# Mutating a nanobody against a bacterial acyl dehydratase

The target was a bacterial acyl dehydratase: MGYQLRGKTFDEFSIGEEYYTASRTITESDVATFAGLSGDYNPLHTDETFMQNSPFGTRIAHGALILSVATGLANQLGIFEGTTIAVLEMTTRFTGAVKFGDTIRLVQKIAEKKESKKADRGVVNVAIKVLNQRDESVLEGTWVIMLTRKQ

The starting nanobody, numbered sequentially along its chain like the target, was: QVQLQESGGGLVQAGDSLRLSCAASGRTISDYAMGWFRQAPGKEREFVAGITGDGGSTHYADFVKGRFTISRDNVKNTVYLQMNSLKPEDTAVYYCAALDYSRLYSGGVVPEYWGQGTQVTVSS

Modelled complex:
Amino acid sequence: MGYQLRGKTFDEFSIGEEYYTASRTITESDVATFAGLSGDYNPLHTDETFMQNSPFGTRIAHGALILSVATGLANQLGIFEGTTIAVLEMTTRFTGAVKFGDTIRLVQKIAEKKESKKADRGVVNVAIKVLNQRDESVLEGTWVIMLTRKQ
Amino acid sequence: QVQLQESGGGLVQAGDSLRLSCAASGRTISDYAMGWFRQAPGKEREFVAGITGDGGSTHYADFVKGRFTISRDNVKNTVYLQMNSLKPEDTAVYYCAALDYSRLYSGGVVPEYWGQGTQVTVSS
Repeated sequence: MGYQLRGKTFDEFSIGEEYYTASRTITESDVATFAGLSGDYNPLHTDETFMQNSPFGTRIAHGALILSVATGLANQLGIFEGTTIAVLEMTTRFTGAVKFGDTIRLVQKIAEKKESKKADRGVVNVAIKVLNQRDESVLEGTWVIMLTRKQ
Repeated sequence: QVQLQESGGGLVQAGDSLRLSCAASGRTISDYAMGWFRQAPGKEREFVAGITGDGGSTHYADFVKGRFTISRDNVKNTVYLQMNSLKPEDTAVYYCAALDYSRLYSGGVVPEYWGQGTQVTVSS
């Protein structure tokens, strides 16, 4: 008895379906680790005194960290596990800041489906929104994913 | 491009209250981190209060000490600063400012858009 891949094929999605992830709190440790991994030590993420004179009043997480965590939250759902041929495009618009201690979650909506000329695949456009604990949008975008088909 | 116009300043006595308003036009304030700043004669502009989101995330300079409250009304596209227990040292020009979320990670925390300011004068 082994691990079973959880992903849905192109044919198993319907336009308008929404998928909701678990939540994750973004901590100082997460931000410090991402700064070390990425080399992005911008004072926005690292200098509390500097940020006290901004409208945020405190350090904020990297936008790229929030996108990275969103992909992890999506993977936990498993809806594309084993059925993804390729991620073709990710577009990202920042719509709010994430402060240390904020909790985020991801909503994915199947916005478009496009059949490929090759019978074994199709492309879905997934509209994404990252929300904080107050249901405020902090990141929006589109993930364009090529998926296997069920024959 | 957002445009900001402050109002509600004036001459008051120590201990009085004032409510400042910042009316925004051109863009919705939901796209911005909003803040109040002040500048007294001969001094540098300093942060007073900031608000992000729909009003759940606020921050105050230490000198506020619970006397001021920032709030926002996204329907009226307006930000407020309720100032209670005013002191002569609160005398300054108060500015509303906006930082566009689309530029959030471009490296600066200085708000891009500023109002013209409203004078608050607190006599002893």

All structures and outcomes described here were computed predictions about the binding interface, not measurements.

## 1. Y101W

With the mutation Y101W, the nanobody was predicted to form its complex less readily than the starting design. Tyr101, in the binder's CDR3, had rested against the target's Phe56, Thr95 and Gly96, all loop residues. With tryptophan there, no reliable binding arrangement emerged, so there were no new contacts to compare. The larger, fused ring may have been hard to fit against this surface. The starting design remained the incumbent.

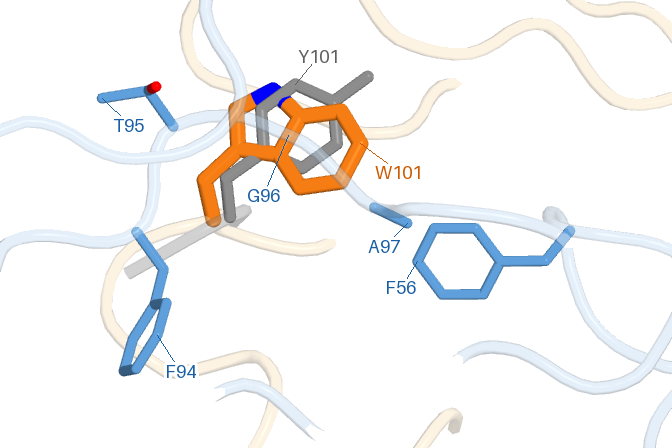
Y101W beside target Phe56, Thr95 and Gly96, with the old side chain in gray, the new one in orange and target residues in blue. In every panel, a dashed line is a polar contact in that particular model; some don't hold up in repeat predictions, and the text doesn't count them.

## 2. T52E

In the predictions, the T52E candidate looked like neither a better nor a worse binder than the incumbent. Thr52 of CDR2 had touched the target's Phe56. Glutamate kept that contact and added a salt bridge to the target's Lys99, but the binder's Asp54 lost its backbone hydrogen bond to the target's Glu136. The gain and loss may have cancelled, and a surface salt bridge often earns little because both charges must shed water. Thr52 stayed.

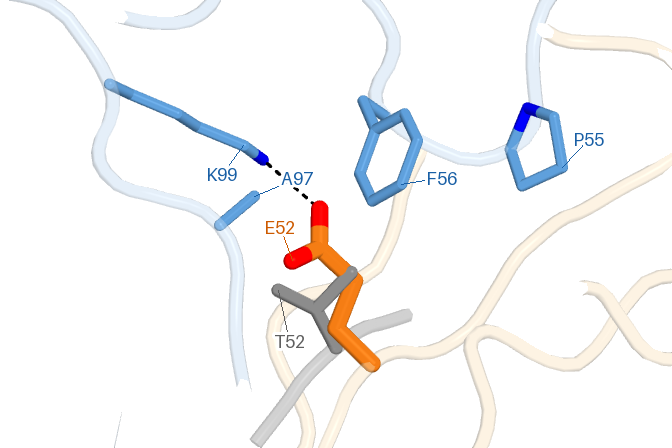
T52E with target Pro55, Phe56 and Lys99.

## 3. G55S

The G55S candidate was expected to bind about as well as the incumbent. Gly55 of CDR2 had only grazed the target's Glu136. Serine lay against the target's Arg134, hydrogen-bonded to both Arg134 and Glu136, and made a backbone hydrogen bond to Glu136 as well. These additions brought no clear advantage, perhaps because they replaced similar bonds to water. The mutation was not carried forward.

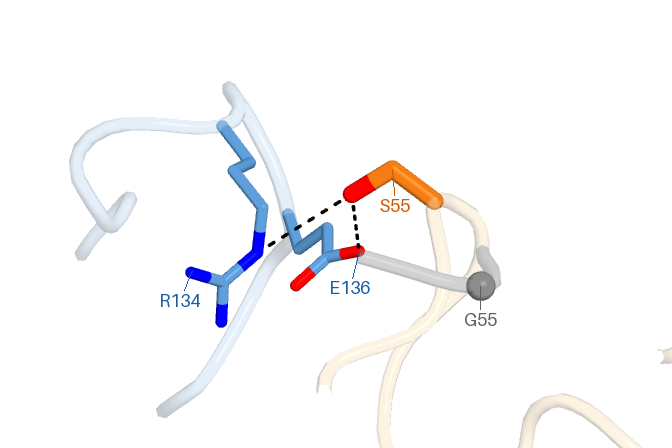
G55S with target Arg134 and Glu136.

## 4. V109A

V109A was a probable improvement against the target. Val109 of CDR3 had pressed against the target's Leu44, Phe50 and Met51, all in helices, and against its loop residue Ser54. Alanine touched only Met51. The shorter contact list did not itself explain the gain, but the branched valine may have crowded this largely nonpolar patch, whereas a methyl group let the loop settle. This candidate became the incumbent.

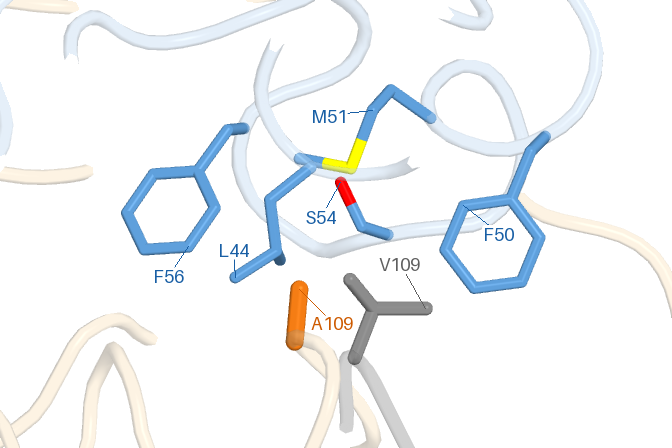
V109A with target Leu44, Phe50, Met51 and Ser54.

## 5. T52V

When the incumbent underwent T52V, its complex was predicted to form less readily. Valine has nearly the shape of threonine and kept the contact with the target's Phe56, while the binder's Ser102 gained a backbone-to-backbone hydrogen bond with the target's Phe94. Neither observation accounted for the decline. Since glutamate had been tolerated here, this CDR2 position may have preferred a polar group, given that the target's Lys99 was nearby. Thr52 was retained.

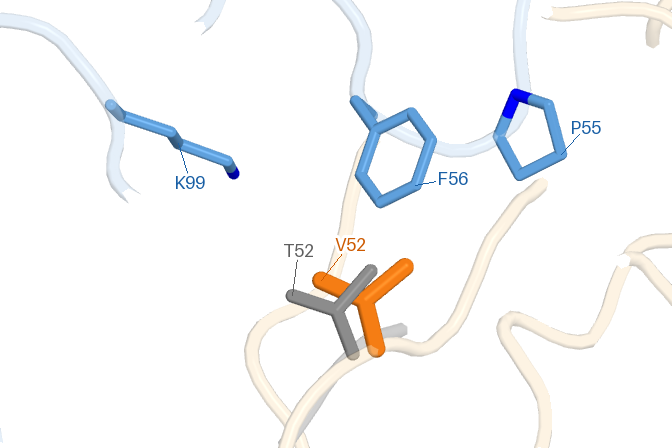
T52V with target Pro55, Phe56 and Lys99.

## 6. Y101A

The Y101A candidate looked, by prediction, like a much worse binder than the incumbent. In the incumbent, Tyr101 covered the target's Thr95 and Gly96. Alanine removed the entire ring, and the model could no longer place the nanobody with confidence. A flat ring can lie close against the exposed backbone of a glycine, and a methyl group probably could not span that surface. The mutation was discarded.

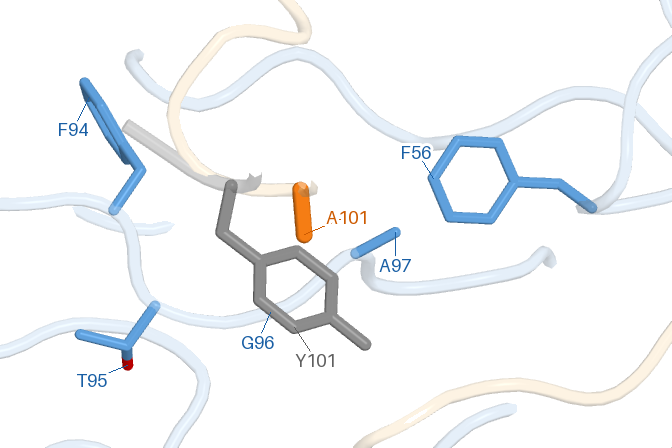
Y101A with target Phe56, Thr95 and Gly96.

## 7. H59M

The H59M candidate was expected to bind far less tightly than the incumbent. His59 of CDR2 had sat against the target's Phe56 and Gly57 and hydrogen-bonded to the Gly57 backbone. The methionine version yielded no dependable model of the complex. Methionine is flexible and offers neither a flat ring nor a good hydrogen-bonding group, so the loss could have reflected shape, polarity or both. His59 was kept.

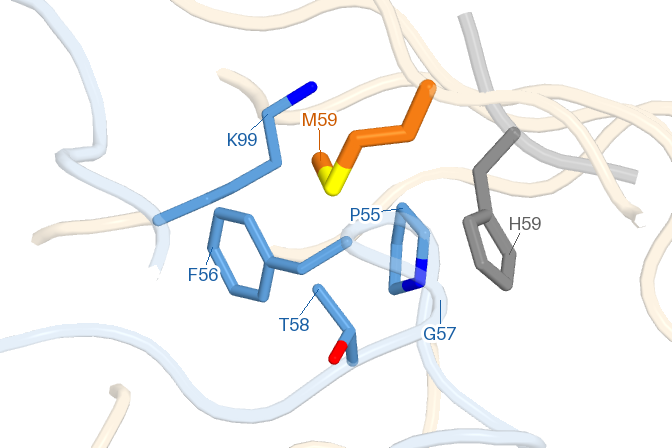
H59M with target Pro55, Phe56 and Gly57.

## 8. G53N

G53N was a probable impairment of the interaction. Gly53 of CDR2 had been in marginal contact with the target's Glu136, and asparagine instead just brushed the target's Thr95. The neighbouring binder residues changed too: Thr52 came away from the target's Phe56, and Asp54 now leaned on Glu136 but lost its backbone hydrogen bond to it. A side chain at position 53 seemed to disturb how CDR2 sat while adding little of its own. The incumbent stood.

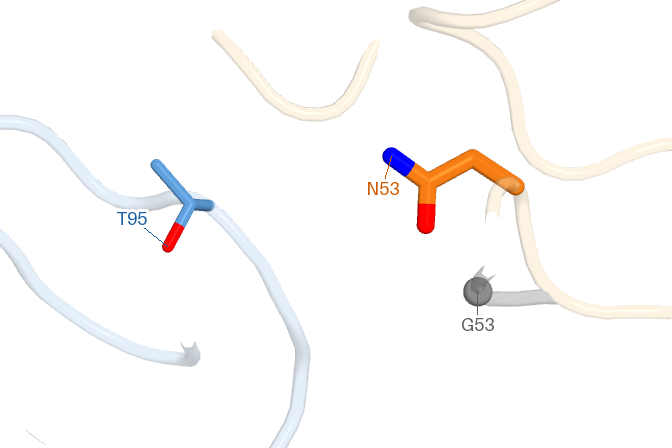
G53N near target Thr95, with the old binder superimposed on the new pose.

## 9. Y101H

With Y101H, the complex was predicted to form much less readily than the incumbent's. Tyrosine's contacts with the target's Thr95 and Gly96 had no identifiable replacement, because the binding arrangement was again uncertain. Histidine is aromatic, but smaller and more polar than tyrosine. Together with the tryptophan result, this suggested that a ring alone was not enough and that its size and character mattered. Tyr101 stayed in place.

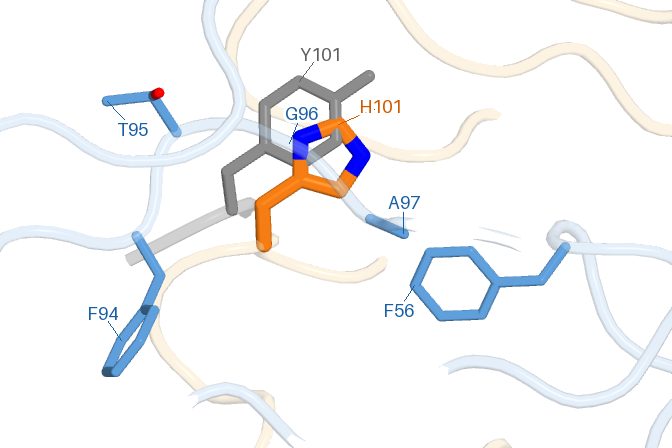
Y101H with target Phe56, Thr95 and Gly96.

## 10. S57H

As modelled, the S57H candidate looked no better and no worse than the incumbent. The binder's Ser57, in CDR2, had hydrogen-bonded to the target's Lys99, and histidine did the same. Around it, the binder's Thr52 gained a contact with the target's Pro55, Asp54 met the target's Glu136, and Gly55 made a backbone hydrogen bond to Glu136. The binder's His59, however, lost its bond to the target's Gly57 backbone. These shifts apparently balanced, which also suggested that the His59 bond was not indispensable. The mutation was not adopted.

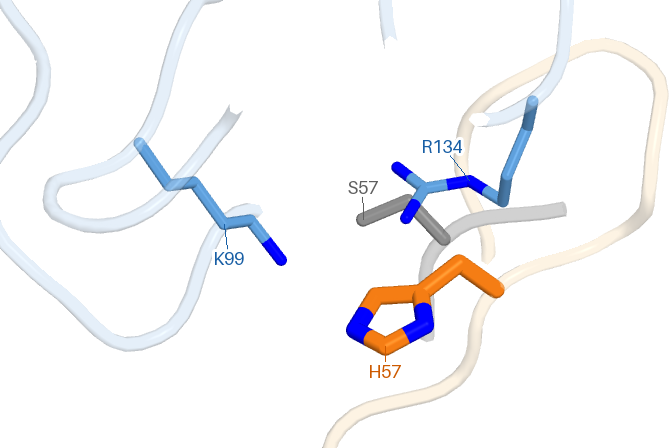
S57H with target Lys99 and Arg134.

## 11. L104I

The L104I candidate was expected to bind more tightly than the incumbent. Leu104 of CDR3 had nestled among the target's Phe56, Ile60 and Ala97. Isoleucine kept Phe56 and Ala97 but no longer reached Ile60, so added contact was not the explanation. The two side chains are equally large and similarly hydrophobic, but isoleucine branches closer to the backbone, which may have suited the available space or steadied the loop. The new incumbent carried V109A/L104I.

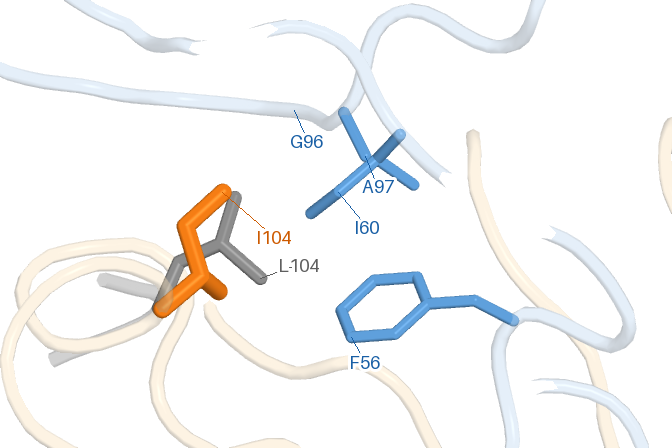
L104I with target Phe56, Ile60 and Ala97.

## 12. Y101L

Y101L was a probable setback against the target. In the current incumbent, Tyr101 touched the target's Phe56, Thr95 and Gly96. Leucine preserved a recognizable complex and the contacts with Phe56 and Gly96, but lost Thr95. A medium-sized hydrophobic side chain thus seemed to do part of the job without matching the reach and flat face of tyrosine. The mutation was set aside.

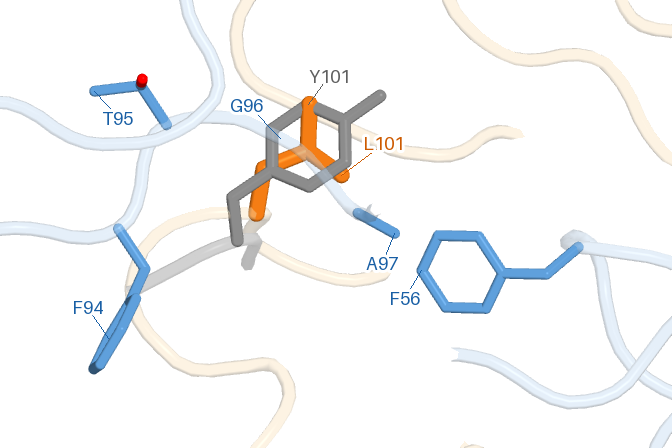
Y101L with target Phe56, Thr95 and Gly96.

## 13. Y105F

When the incumbent underwent Y105F, its complex was predicted to form far less readily. Tyr105 of CDR3 had been surrounded by the target's His45, Ile60, His62, Gly63 and Phe94, with its hydroxyl bonded to the backbone of the target's Ala61. Phenylalanine lacked that bond and touched only Gly63, Ala64 and Phe94, although the binder's Ile104 picked up a contact with Ile60. Because the mutation removed only the hydroxyl, that group probably both satisfied a backbone partner and held the ring in position. Tyr105 was retained.

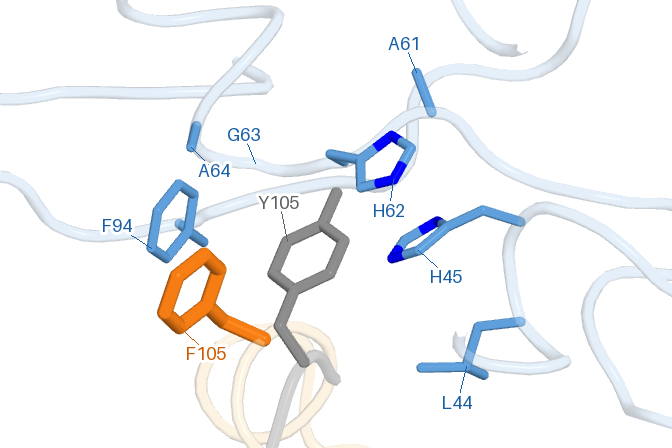
Y105F with target His45, Ala61, His62, Gly63, Ala64 and Phe94.

## 14. A109S

The A109S candidate looked like a worse binder than the incumbent in the prediction. Serine touched the target's Met51 just as alanine had, but its hydroxyl found no hydrogen-bond partner on the target, and the binder's Tyr105 lost contact with the target's Ile60. A polar group was probably costly beside this hydrophobic patch. Taken with the valine comparison, the result pointed to a side chain that was both small and nonpolar. Ala109 stayed.

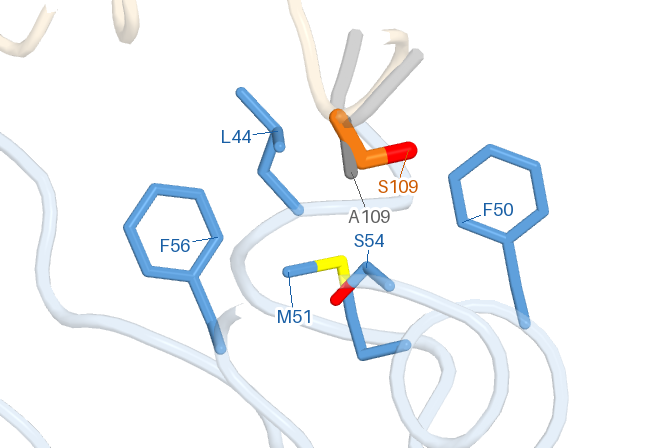
A109S with target Leu44, Phe50 and Met51.

## 15. I104F

The I104F candidate was expected to bind much less tightly than the incumbent. Ile104 had fitted against the target's Phe56 and Ala97, whereas phenylalanine left the complex without a trustworthy structure. Leucine and isoleucine had both been accommodated, so the larger, rigid ring may have exceeded the room available. The incumbent was unchanged.

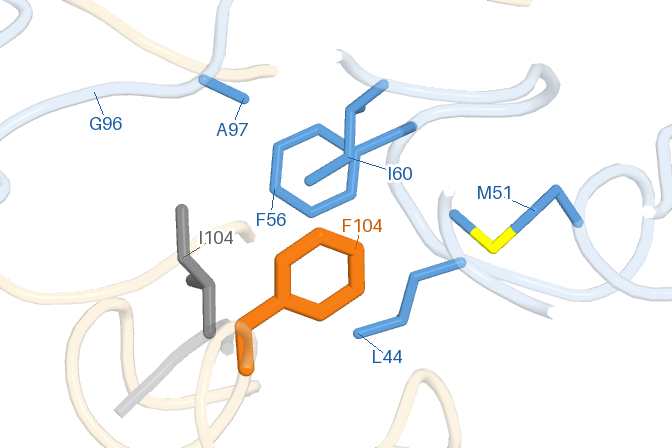
I104F with target Phe56, Ile60 and Ala97.

## 16. L99V

L99V was a probable improvement on the incumbent. The binder's Leu99, in CDR3, had contacted only the target's Phe56, while the shorter valine touched both Pro55 and Phe56. The binder's framework residue Phe37 also reached Pro55, and its Ala109 reached Phe56. Trimming the side chain appeared to let this target loop sit more snugly among the nanobody's hydrophobic residues. The mutation was carried forward.

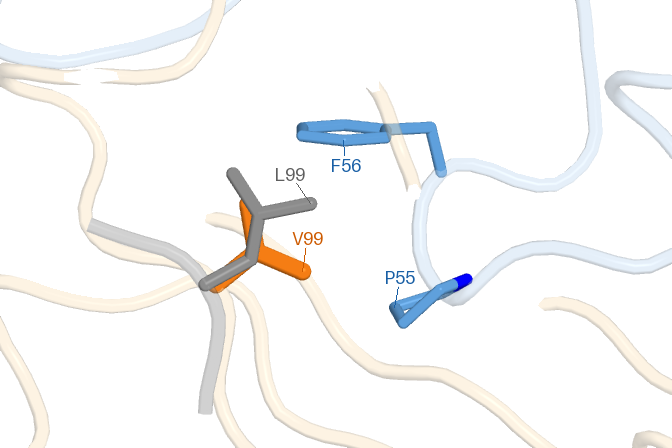
L99V with target Pro55 and Phe56.

## What the target wanted from a binder

The best design overall carried L99V/L104I/V109A and was predicted to bind far better than the starting nanobody, although its modelled interface was only moderately certain.

Its sequence was: QVQLQESGGGLVQAGDSLRLSCAASGRTISDYAMGWFRQAPGKEREFVAGITGDGGSTHYADFVKGRFTISRDNVKNTVYLQMNSLKPEDTAVYYCAAVDYSRIYSGGAVPEYWGQGTQVTVSS

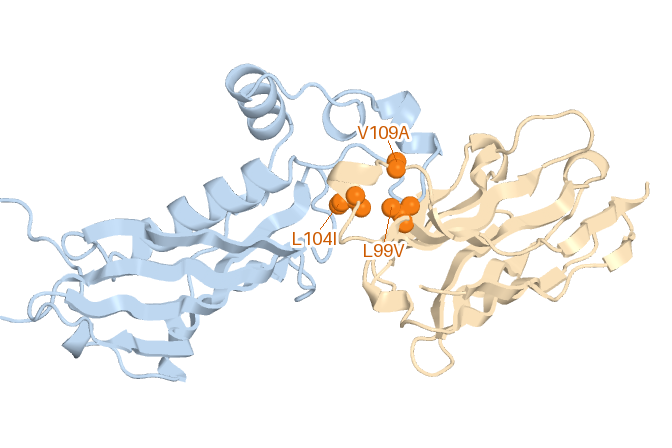
The whole final complex, with the target in pale blue, the binder in pale orange and the L99V/L104I/V109A side chains as orange spheres.

The predictions favored a close, largely hydrophobic fit around the target's Pro55 and Phe56. In the final model, the binder's Phe37, Phe47, Val99 and Pro111 met Pro55, while its Ala33, Thr52, His59, Val99, Tyr101, Ile104 and Ala109 surrounded Phe56. Compact aliphatic side chains did best at three CDR3 positions: valine at 99, isoleucine at 104 and alanine at 109. An aromatic ring at 104 was disfavored, as was extra bulk or a hydroxyl at 109.

The predictions also favored keeping three ring-bearing binder residues. Tyr101 covered the target's Thr95 and Gly96 better than any replacement appeared to, Tyr105 needed its hydroxyl, probably for the target's Ala61 backbone, and His59 was much preferred to methionine beside the target's Phe56 and Gly57.

Along the rest of CDR2, facing the target's Lys99, Arg134 and Glu136, they favored a polar residue at 52 and glycine over asparagine at 53. Positions 55 and 57 tolerated the polar substitutions tried, but extra hydrogen bonds or a salt bridge along this edge brought no clear gain. The predicted gains all came from reshaping or trimming hydrophobic side chains in CDR3.